# Fitting a minibinder to a helix and a strand

Acidic and hydrophobic side chains ask different things of a partner. Carboxylates need polar company when they give up their water, while nonpolar groups favor a close-fitting cover. On our target, a putative acetyltransferase from Lactobacillales, both kinds sit side by side across a helix, a short loop and a strand.

The target sequence: MITKLNSFSDRDLEQLAQIWLNGNLQAHSFIPAQYWKNQFVNIKKMLPEANIFLYRNNEIIIGFLGKLDGYIAGLFVDMNYRKQGVGSRLINYLKQINDKLTLSVYVDNINAVNFYENKDFIIDSVGMDTETDSKEYRMTWEK

The 82-residue starting minibinder: SRQENLDRLEREVGGKSPEIRRLIRILKRLLREIRAETDPERRKALRREYRFYFNQLINALVENGFYKPGDYIHLLPREEPQ

Structure prediction before any mutation:
């Protein structure tokens, strides 16, 4: 079930931050793990600033998407629930309520690039994330 | 827009390299084909083809000194997932 999170308990925030950390460590092995670990405190401060959409199974958060206006700041699915269409359901939900969505994805995260291409996103540009020394695509979907 | 950026790029640098001009024209064609395609599997294939030629264009622009990847891309909020 997909819901917009309107208020954050400390428990929710810790769960989201942990999913965020595990997701980045798993997906971005080309970036030193310490980078993600150093950002863990900052992500807890940043999550309340975004529009958070949860995919929940009963009481368990199994995936979420963070959005800043039309920009998808992140999409994460618990590794134990991968390949069950959770990411696709979150993206499809946002497409129903937005006319345009934009995101950035590391070039080396080919699984994510393929995922977004399969969701009708098209590459607009490429550049360098100077903090991680990694190339990123900017991708956009328009209704 | 992607079309407007490609049009500008073709005007500014397409005359200086036949390879860059060819790549820009391929990308413009692919954008039109993607927009017109109704079969989801065909669209996916077209997007992957677009990515292939997009990367070739970027490489050609860098090789000719017209483009520096990452110079002014806004960094994602580093605490935001990719």
């Amino acid at each position: 079930m997909i819901t917009k999170l309107n208020s954050f308990s400390d428990r929710d925030l810790e769960q989201l931050a942990q999913i965020w950390l595990n997701g980045n460590l798993q997906a971005h092995s080309f970036i030193p793990a310490q980078y993600w670990k150093n950002q863990f405190v900052n992500i807890k401060k940043m999550l309340p600033e975004a529009n958070i959409f949860l995919y929940r199974n009963n009481e368990i958060i199994i995936g979420f998407l963070g959005k800043l206006d039309g920009y998808i700041a992140g999409l994460f699915v618990d590794m134990n629930y991968r390949k069950q269409g959770v990411g696709s359901r979150l993206i499809n939900y946002l497409k129903q309520i937005n006319d345009k969505l934009t995101l950035s994805v590391y070039v080396d995260n080919i699984n994510a690039v393929n995922f977004y291409e399969n969701k009708d996103f098209i590459i607009d540009s490429v550049g360098m994330d100077t903090e991680t020394d990694s190339k990123e695509y900017r991708m956009t979907w328009e209704k | 827009s992607r079309q407007e950026n490609l049009d500008r790029l073709e005007r500014e640098v397409g005359g200086k390299s036949p390879e860059i001009r060819r790549l820009i024209r391929i990308l413009k064609r692919l954008l039109r084909e993607i927009r017109a395609e109704t079969d989801p599997e065909r669209r996916k294939a077209l997007r992957r083809e677009y990515r292939f030629y997009f990367n070739q264009l970027i490489n050609a622009l860098v090789e000719n000194g017209f483009y520096k990847p990452g110079d002014y891309i806004h960094l994602l909020p580093r605490e935001e997932p990719q």

All structures and binding outcomes here come from computed models of the complex, not from measurements.

The binder initially engages mostly through helix 3. Its Arg43, Arg47 and Arg51 face the acidic patch formed by target Glu117 and Asp120, while its Tyr50, Phe54 and Ile58 lie along the target strand from Ile122 to Val126. Each step mutates the best design so far, the incumbent, and is judged against it.

## The contact face of helix 3

Step 1 combines Phe54Asn, Pro81Ser and Gln82Tyr, and is predicted to be deleterious. The binder's Phe54 spreads over target residues Ile123 to Val126 and Tyr137, whereas the two tail positions have no stable partner. Losing that broad ring is a plausible cause, but the mutations come together, and the variant cannot be placed reliably on the target.

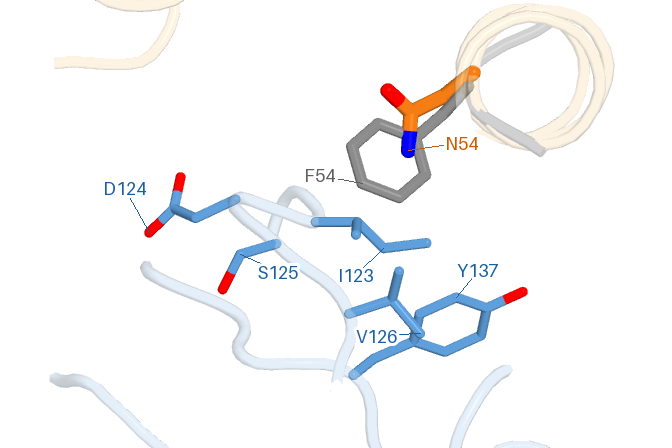
Phe54Asn overlaid on the earlier pose near target Ile123, Val126 and Tyr137, with the old side chain gray, the new one orange and target residues blue. The close-ups each come from a single predicted structure, whose polar contacts are dashed; only those that persist from model to model count as bonds in the text.

Step 2 makes Tyr50Phe alone, and predicted binding is reduced. The binder's tyrosine rests against target Ile122, and the mutation removes only its hydroxyl. With no hydrogen bond seen for that group and no dependable model of the new complex, the contacts leave the loss unexplained.

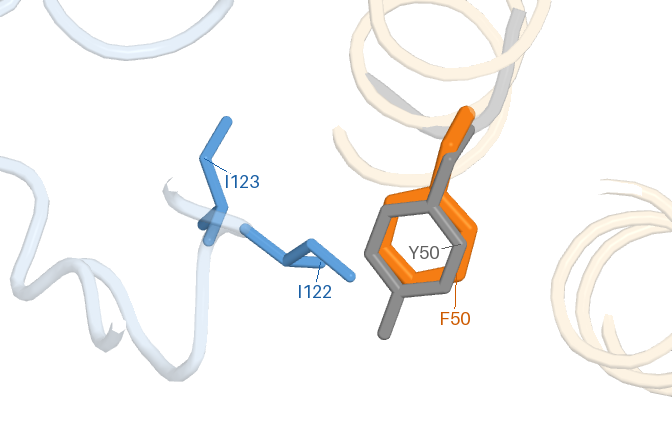
Tyr50Phe beside target Ile122 and Ile123.

In step 3, Arg43Tyr, Tyr67Val and Pro69Thr are together predicted to be harmful. Tyrosine cannot replace the salt bridge from binder Arg43 to target Asp120. The two loop residues have no lasting target contacts, though they could influence the binder's shape. The variant's binding mode is uncertain, so either explanation is tentative.

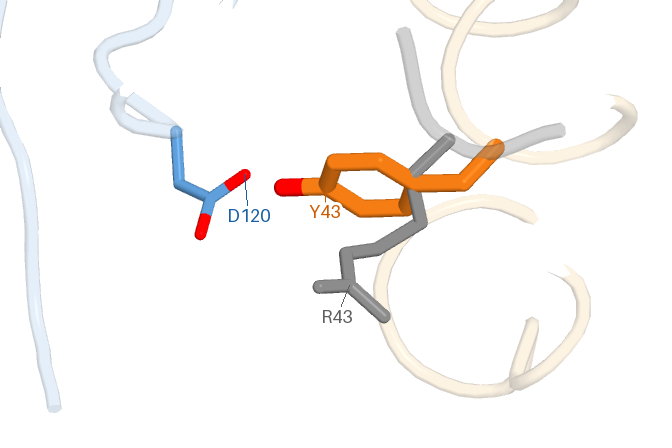
Arg43Tyr next to target Asp120.

With Asn55Phe, Tyr67Phe and Gln82Thr, the step 4 variant is predicted to bind more weakly. Of these binder residues, only Asn55 consistently meets the target, through a hydrogen bond to Tyr137 that a phenylalanine side chain cannot make. That may be the cost, although no trustworthy pose emerges to check it. The starting design remains the incumbent.

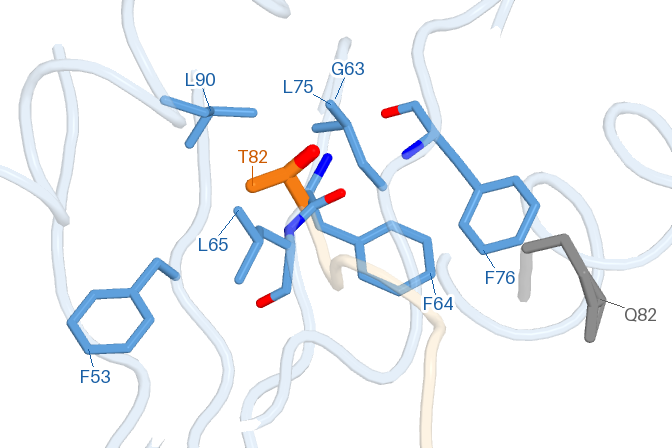
Gln82Thr with the variant overlaid on the earlier pose, drawn with target residues including Phe53, Phe64 and Leu65.

## Around the target's acidic patch

Step 5 introduces Arg47Ile, and predicted binding is greatly improved. The arginine lies against target Glu117, Asp120 and Ile122 and forms a salt bridge with Asp120. Isoleucine keeps those neighbors without the bridge. The binder resettles, its Arg2 gaining a hydrogen bond to the backbone of target Ile122, its Ile34 reaching that same residue and its Arg43 pressing against Asp120.

A compact, branched side chain probably lets the surfaces fit more closely, while Arg43 still supplies a partner for the acid. This variant becomes the incumbent.

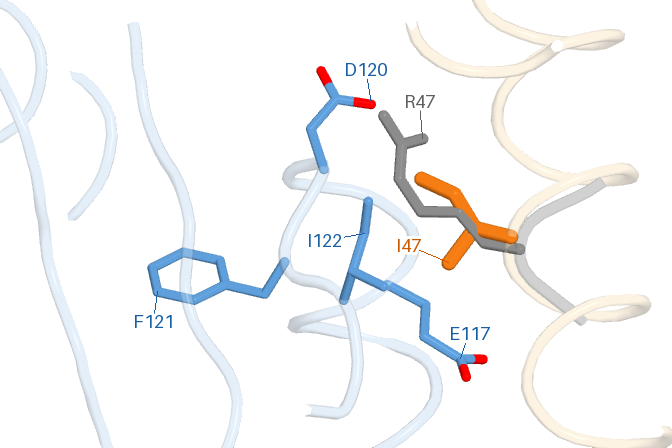
Arg47Ile among target Glu117, Asp120, Phe121 and Ile122.

Step 6 brings Arg2Leu, Ile47Arg and Arg48Asn, a set predicted to be strongly deleterious. Leu2 gives up hydrogen bonds to the target backbone at Ile122 and Thr140, plus a salt bridge to Asp124. Asn48 loses the arginine's bonds to target Glu117 and Asn118. Arg47 regains its bridge to Asp120 and the rearranged binder finds new hydrogen bonds elsewhere, but these apparently fail to compensate.

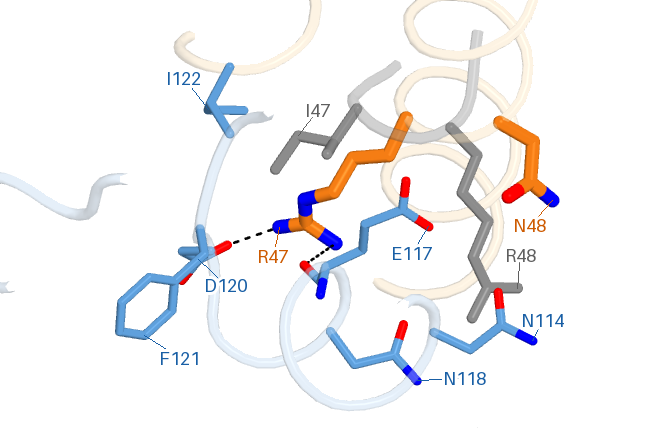
Ile47Arg and Arg48Asn facing target Asn114, Glu117, Asn118 and Asp120.

Arg51Ala, in step 7, is predicted to be very harmful. The binder's Arg51 lies across target Val113, Glu117, Ile123 and Tyr137, hydrogen-bonding to Asn114 and pairing with the charge of Glu117. Alanine only grazes Glu117 and Ile123, and the binder moves. This spot seems to use both parts of arginine, its long hydrocarbon stem and its charged tip.

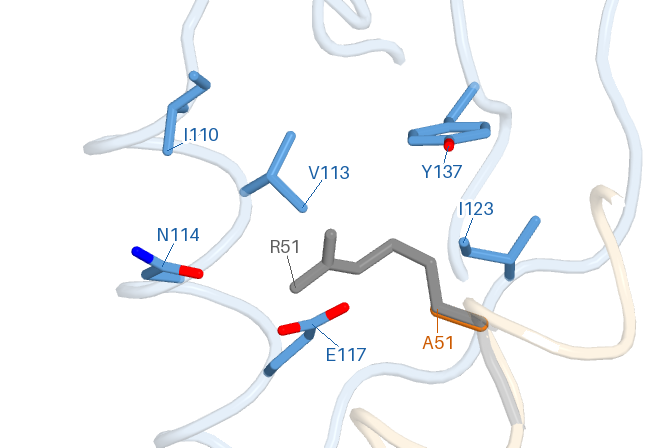
Arg51Ala with target Val113, Asn114, Glu117, Ile123 and Tyr137.

Step 8 tries Tyr50Met, and the variant is predicted to bind much more weakly. Methionine still meets target Ile122, but the binder changes position and its Phe54 loses contact with target Asp124. Since phenylalanine also fell short here, hydrophobicity alone appears insufficient. Tyrosine's ring and hydroxyl may both help seat the helix.

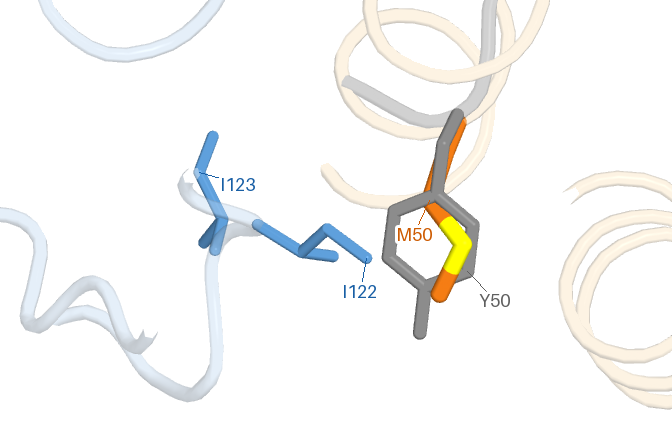
Tyr50Met alongside target Ile122 and Ile123.

## Helix 3 and the C-terminal loop

Step 9 joins Lys44His, Leu76Phe and Glu80Arg, and is predicted to be beneficial. Where Lys44 simply leans on target Asn118, histidine adds hydrogen bonds to that residue's backbone and to Asp120. Phe76 contacts target Asp124 as leucine did, and position 80 has no regular partner before or after. In the adjusted pose, binder Arg48 loses its contact with Asn114 and its salt bridge to Glu117.

The histidine's bonds are an appealing explanation, but no variant isolates them. All three mutations pass into the new incumbent.

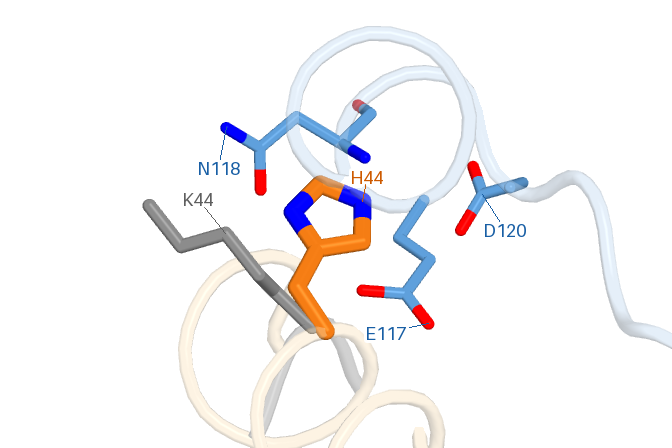
Lys44His near target Glu117, Asn118 and Asp120.

Ile47Arg, Tyr72Arg and Ile73Ser make up step 10, and predicted binding is sharply reduced. The binder's loop loses both Tyr72's seat on target Gly127 and Met128 and the backbone-to-backbone hydrogen bond from Ile73 to target Val126. Serine has the same backbone groups, so the loop has presumably slipped. Arg47 again pairs with target Asp120, while binder His44 trades its hydrogen bonds for other contacts.

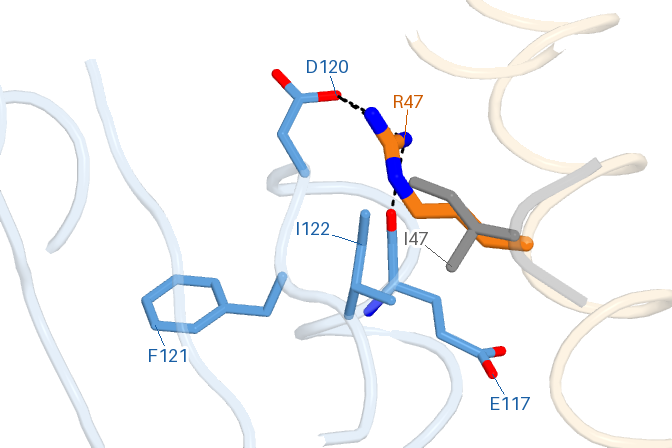
Ile47Arg beside target Glu117, Asp120 and Ile122.

In step 11, Tyr72Lys is predicted to be neutral. Lysine stays against target Gly127 but lets go of Met128. The aromatic ring therefore looks dispensable, hinting that its removal was not the main problem in step 10. The incumbent keeps its tyrosine.

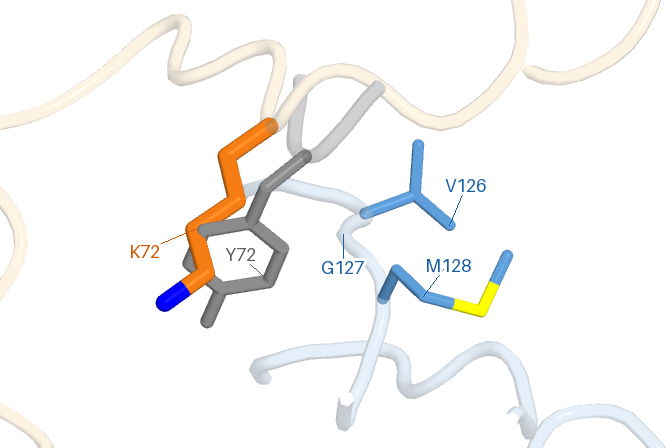
Tyr72Lys along target Val126, Gly127 and Met128.

Step 12 combines Ile47Arg, Arg48Glu and Glu79Tyr, giving a variant predicted to bind far more weakly. Glu48 puts a negative charge near target Glu117, and Tyr79 forfeits a salt bridge to target Lys100. Although Arg47 bridges to Asp120, target Ile122 loses its contacts with binder positions 34 and 47 and its backbone bond to Arg2. Poorer charge pairing and a poorer fit may both contribute.

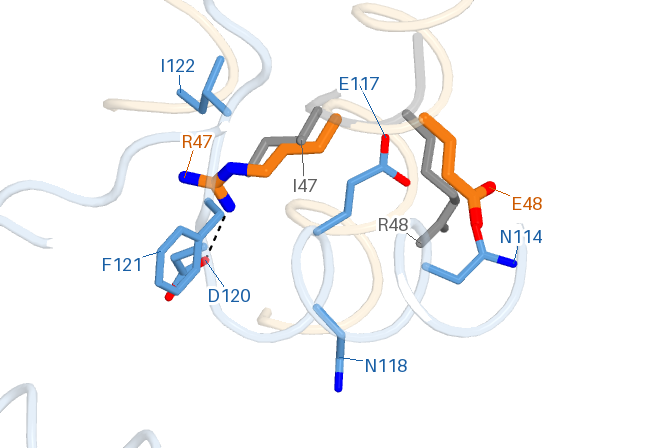
Ile47Arg and Arg48Glu opposite target Glu117, Asn118, Asp120 and Ile122.

Step 13 makes Leu75Phe, and predicted binding is essentially unchanged. Either side chain at this loop position merely brushes target Ser125, so the larger ring seems to find no useful surface to cover. The mutation is not carried forward.

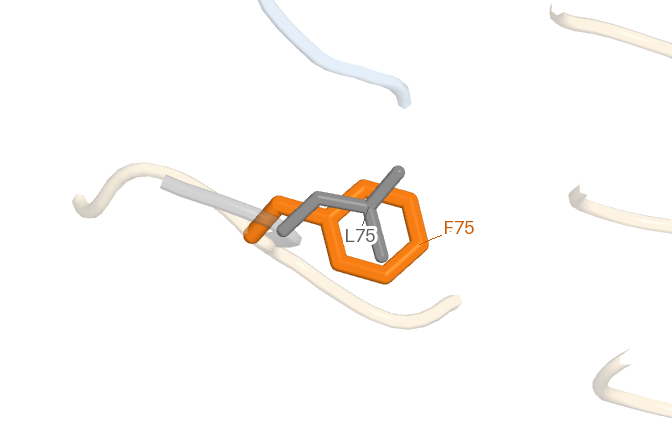
Leu75Phe, with no target residue close enough to be drawn.

## Along the target's strand

In step 14, Ile34Phe, Phe76Tyr and Gln82Lys are jointly predicted to be harmful. Phe34, in helix 2, retains the contact with target Ile122. Tyr76 keeps target Asp124 and adds Arg138, while Lys82 skims target Asn24 and Tyr106. As the binder moves, its Arg78 even gains salt bridges to Asp129 and Glu136. These contacts do not explain the decline, a reminder that added interactions need not make a better interface.

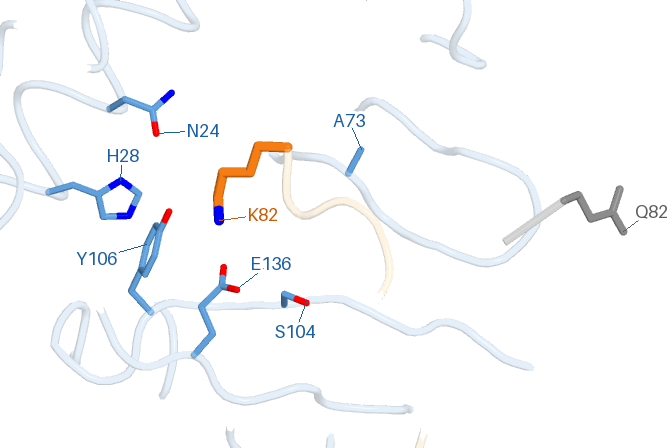
Gln82Lys near target Asn24 and Tyr106, with the old binder overlaid on the new pose.

Step 15 applies Ile47Arg, Ile73Thr and Glu79Gly, and is predicted to be highly deleterious. Thr73 loses the backbone bond to target Val126, and Gly79 cannot pair with target Lys100. Arg47 recovers its salt bridge to Asp120, but binder His44 loses its bond to that acid and Phe76 leaves target Asp124. New hydrogen bonds, including one from binder Tyr67 to the Val126 backbone, seem inadequate replacements. Step 5 suggests that arginine bears part of the blame.

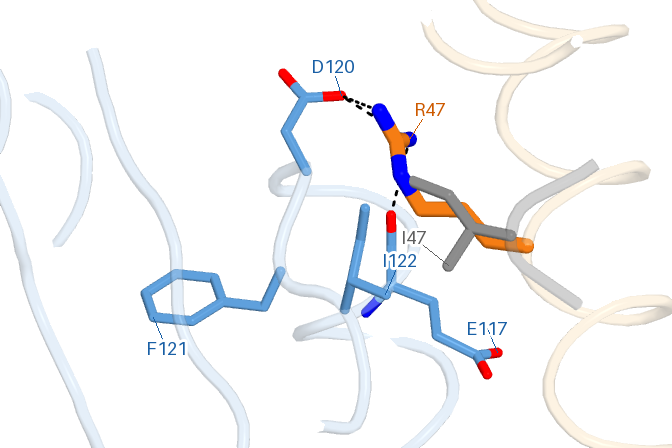
Ile47Arg with target Glu117, Asp120, Phe121 and Ile122.

With Arg2Pro, Phe54His and Tyr72Ile in step 16, predicted binding is reduced. Pro2 touches target Ile122 and Asp124 but lacks arginine's hydrogen bonds and salt bridge, although binder Asn5 now bonds to Asp124. His54 keeps only Ile123 and Ser125 of the target patch that phenylalanine covered, and Ile72 exchanges target Met128 for Glu136. Because position 72 tolerated lysine, the other two mutations are likelier causes, though neither is tested alone.

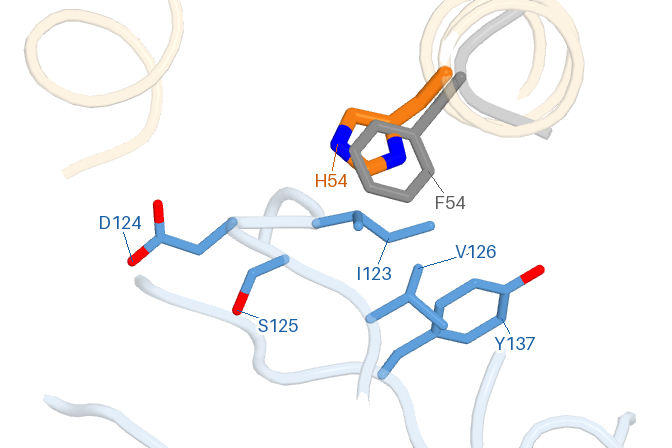
Phe54His with the target strand from Ile123 to Val126 and nearby Tyr137.

## What this target wants from a binder

The best design overall is the incumbent from step 9, carrying Lys44His, Arg47Ile, Leu76Phe and Glu80Arg. Its interface is modelled with confidence, and it is predicted to bind much more tightly than the starting design.

Its sequence: SRQENLDRLEREVGGKSPEIRRLIRILKRLLREIRAETDPERRHALIREYRFYFNQLINALVENGFYKPGDYIHLFPRERPQ

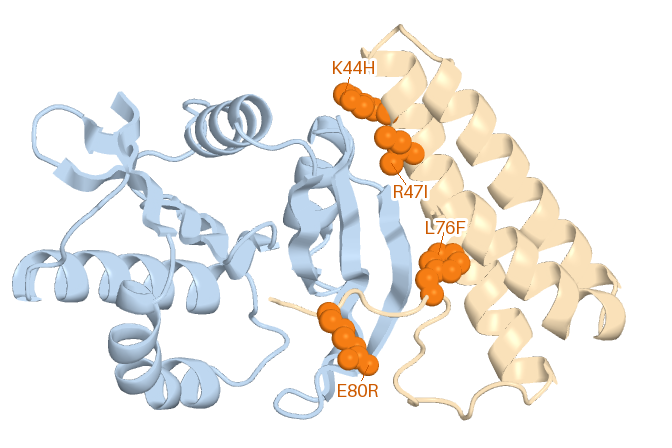
The whole final complex, with the target pale blue, the binder pale orange and side chains that differ from the start as orange spheres.

The predictions favor an interface carried by binder helix 3. The clearest preferences come from single mutations: a compact, hydrophobic isoleucine at 47, tyrosine at 50 against target Ile122, and a long, positive arginine at 51 to pair with target Glu117. Combined mutations give more tentative support to Arg43 and a hydrogen-bonding His44 near target Asp120, a broad Phe54 ring over the strand, and polar Asn55 beside target Tyr137.

Around that core, the models appear to favor keeping binder Arg2 bonded to the target's backbone and Asp124, binder Ile73 aligned with Val126, and binder Glu79 paired with Lys100. Binder positions 72 and 75 each tolerate a substitution.

The predictions argue against shortening Arg51 or replacing Tyr50 with phenylalanine or methionine, and less firmly against a smaller polar residue at 54 or an acid at 48. They also disfavor arginine at 47, despite its salt bridge. Near this target's acids, positive charge is predicted to help only where the side chain carrying it also fits.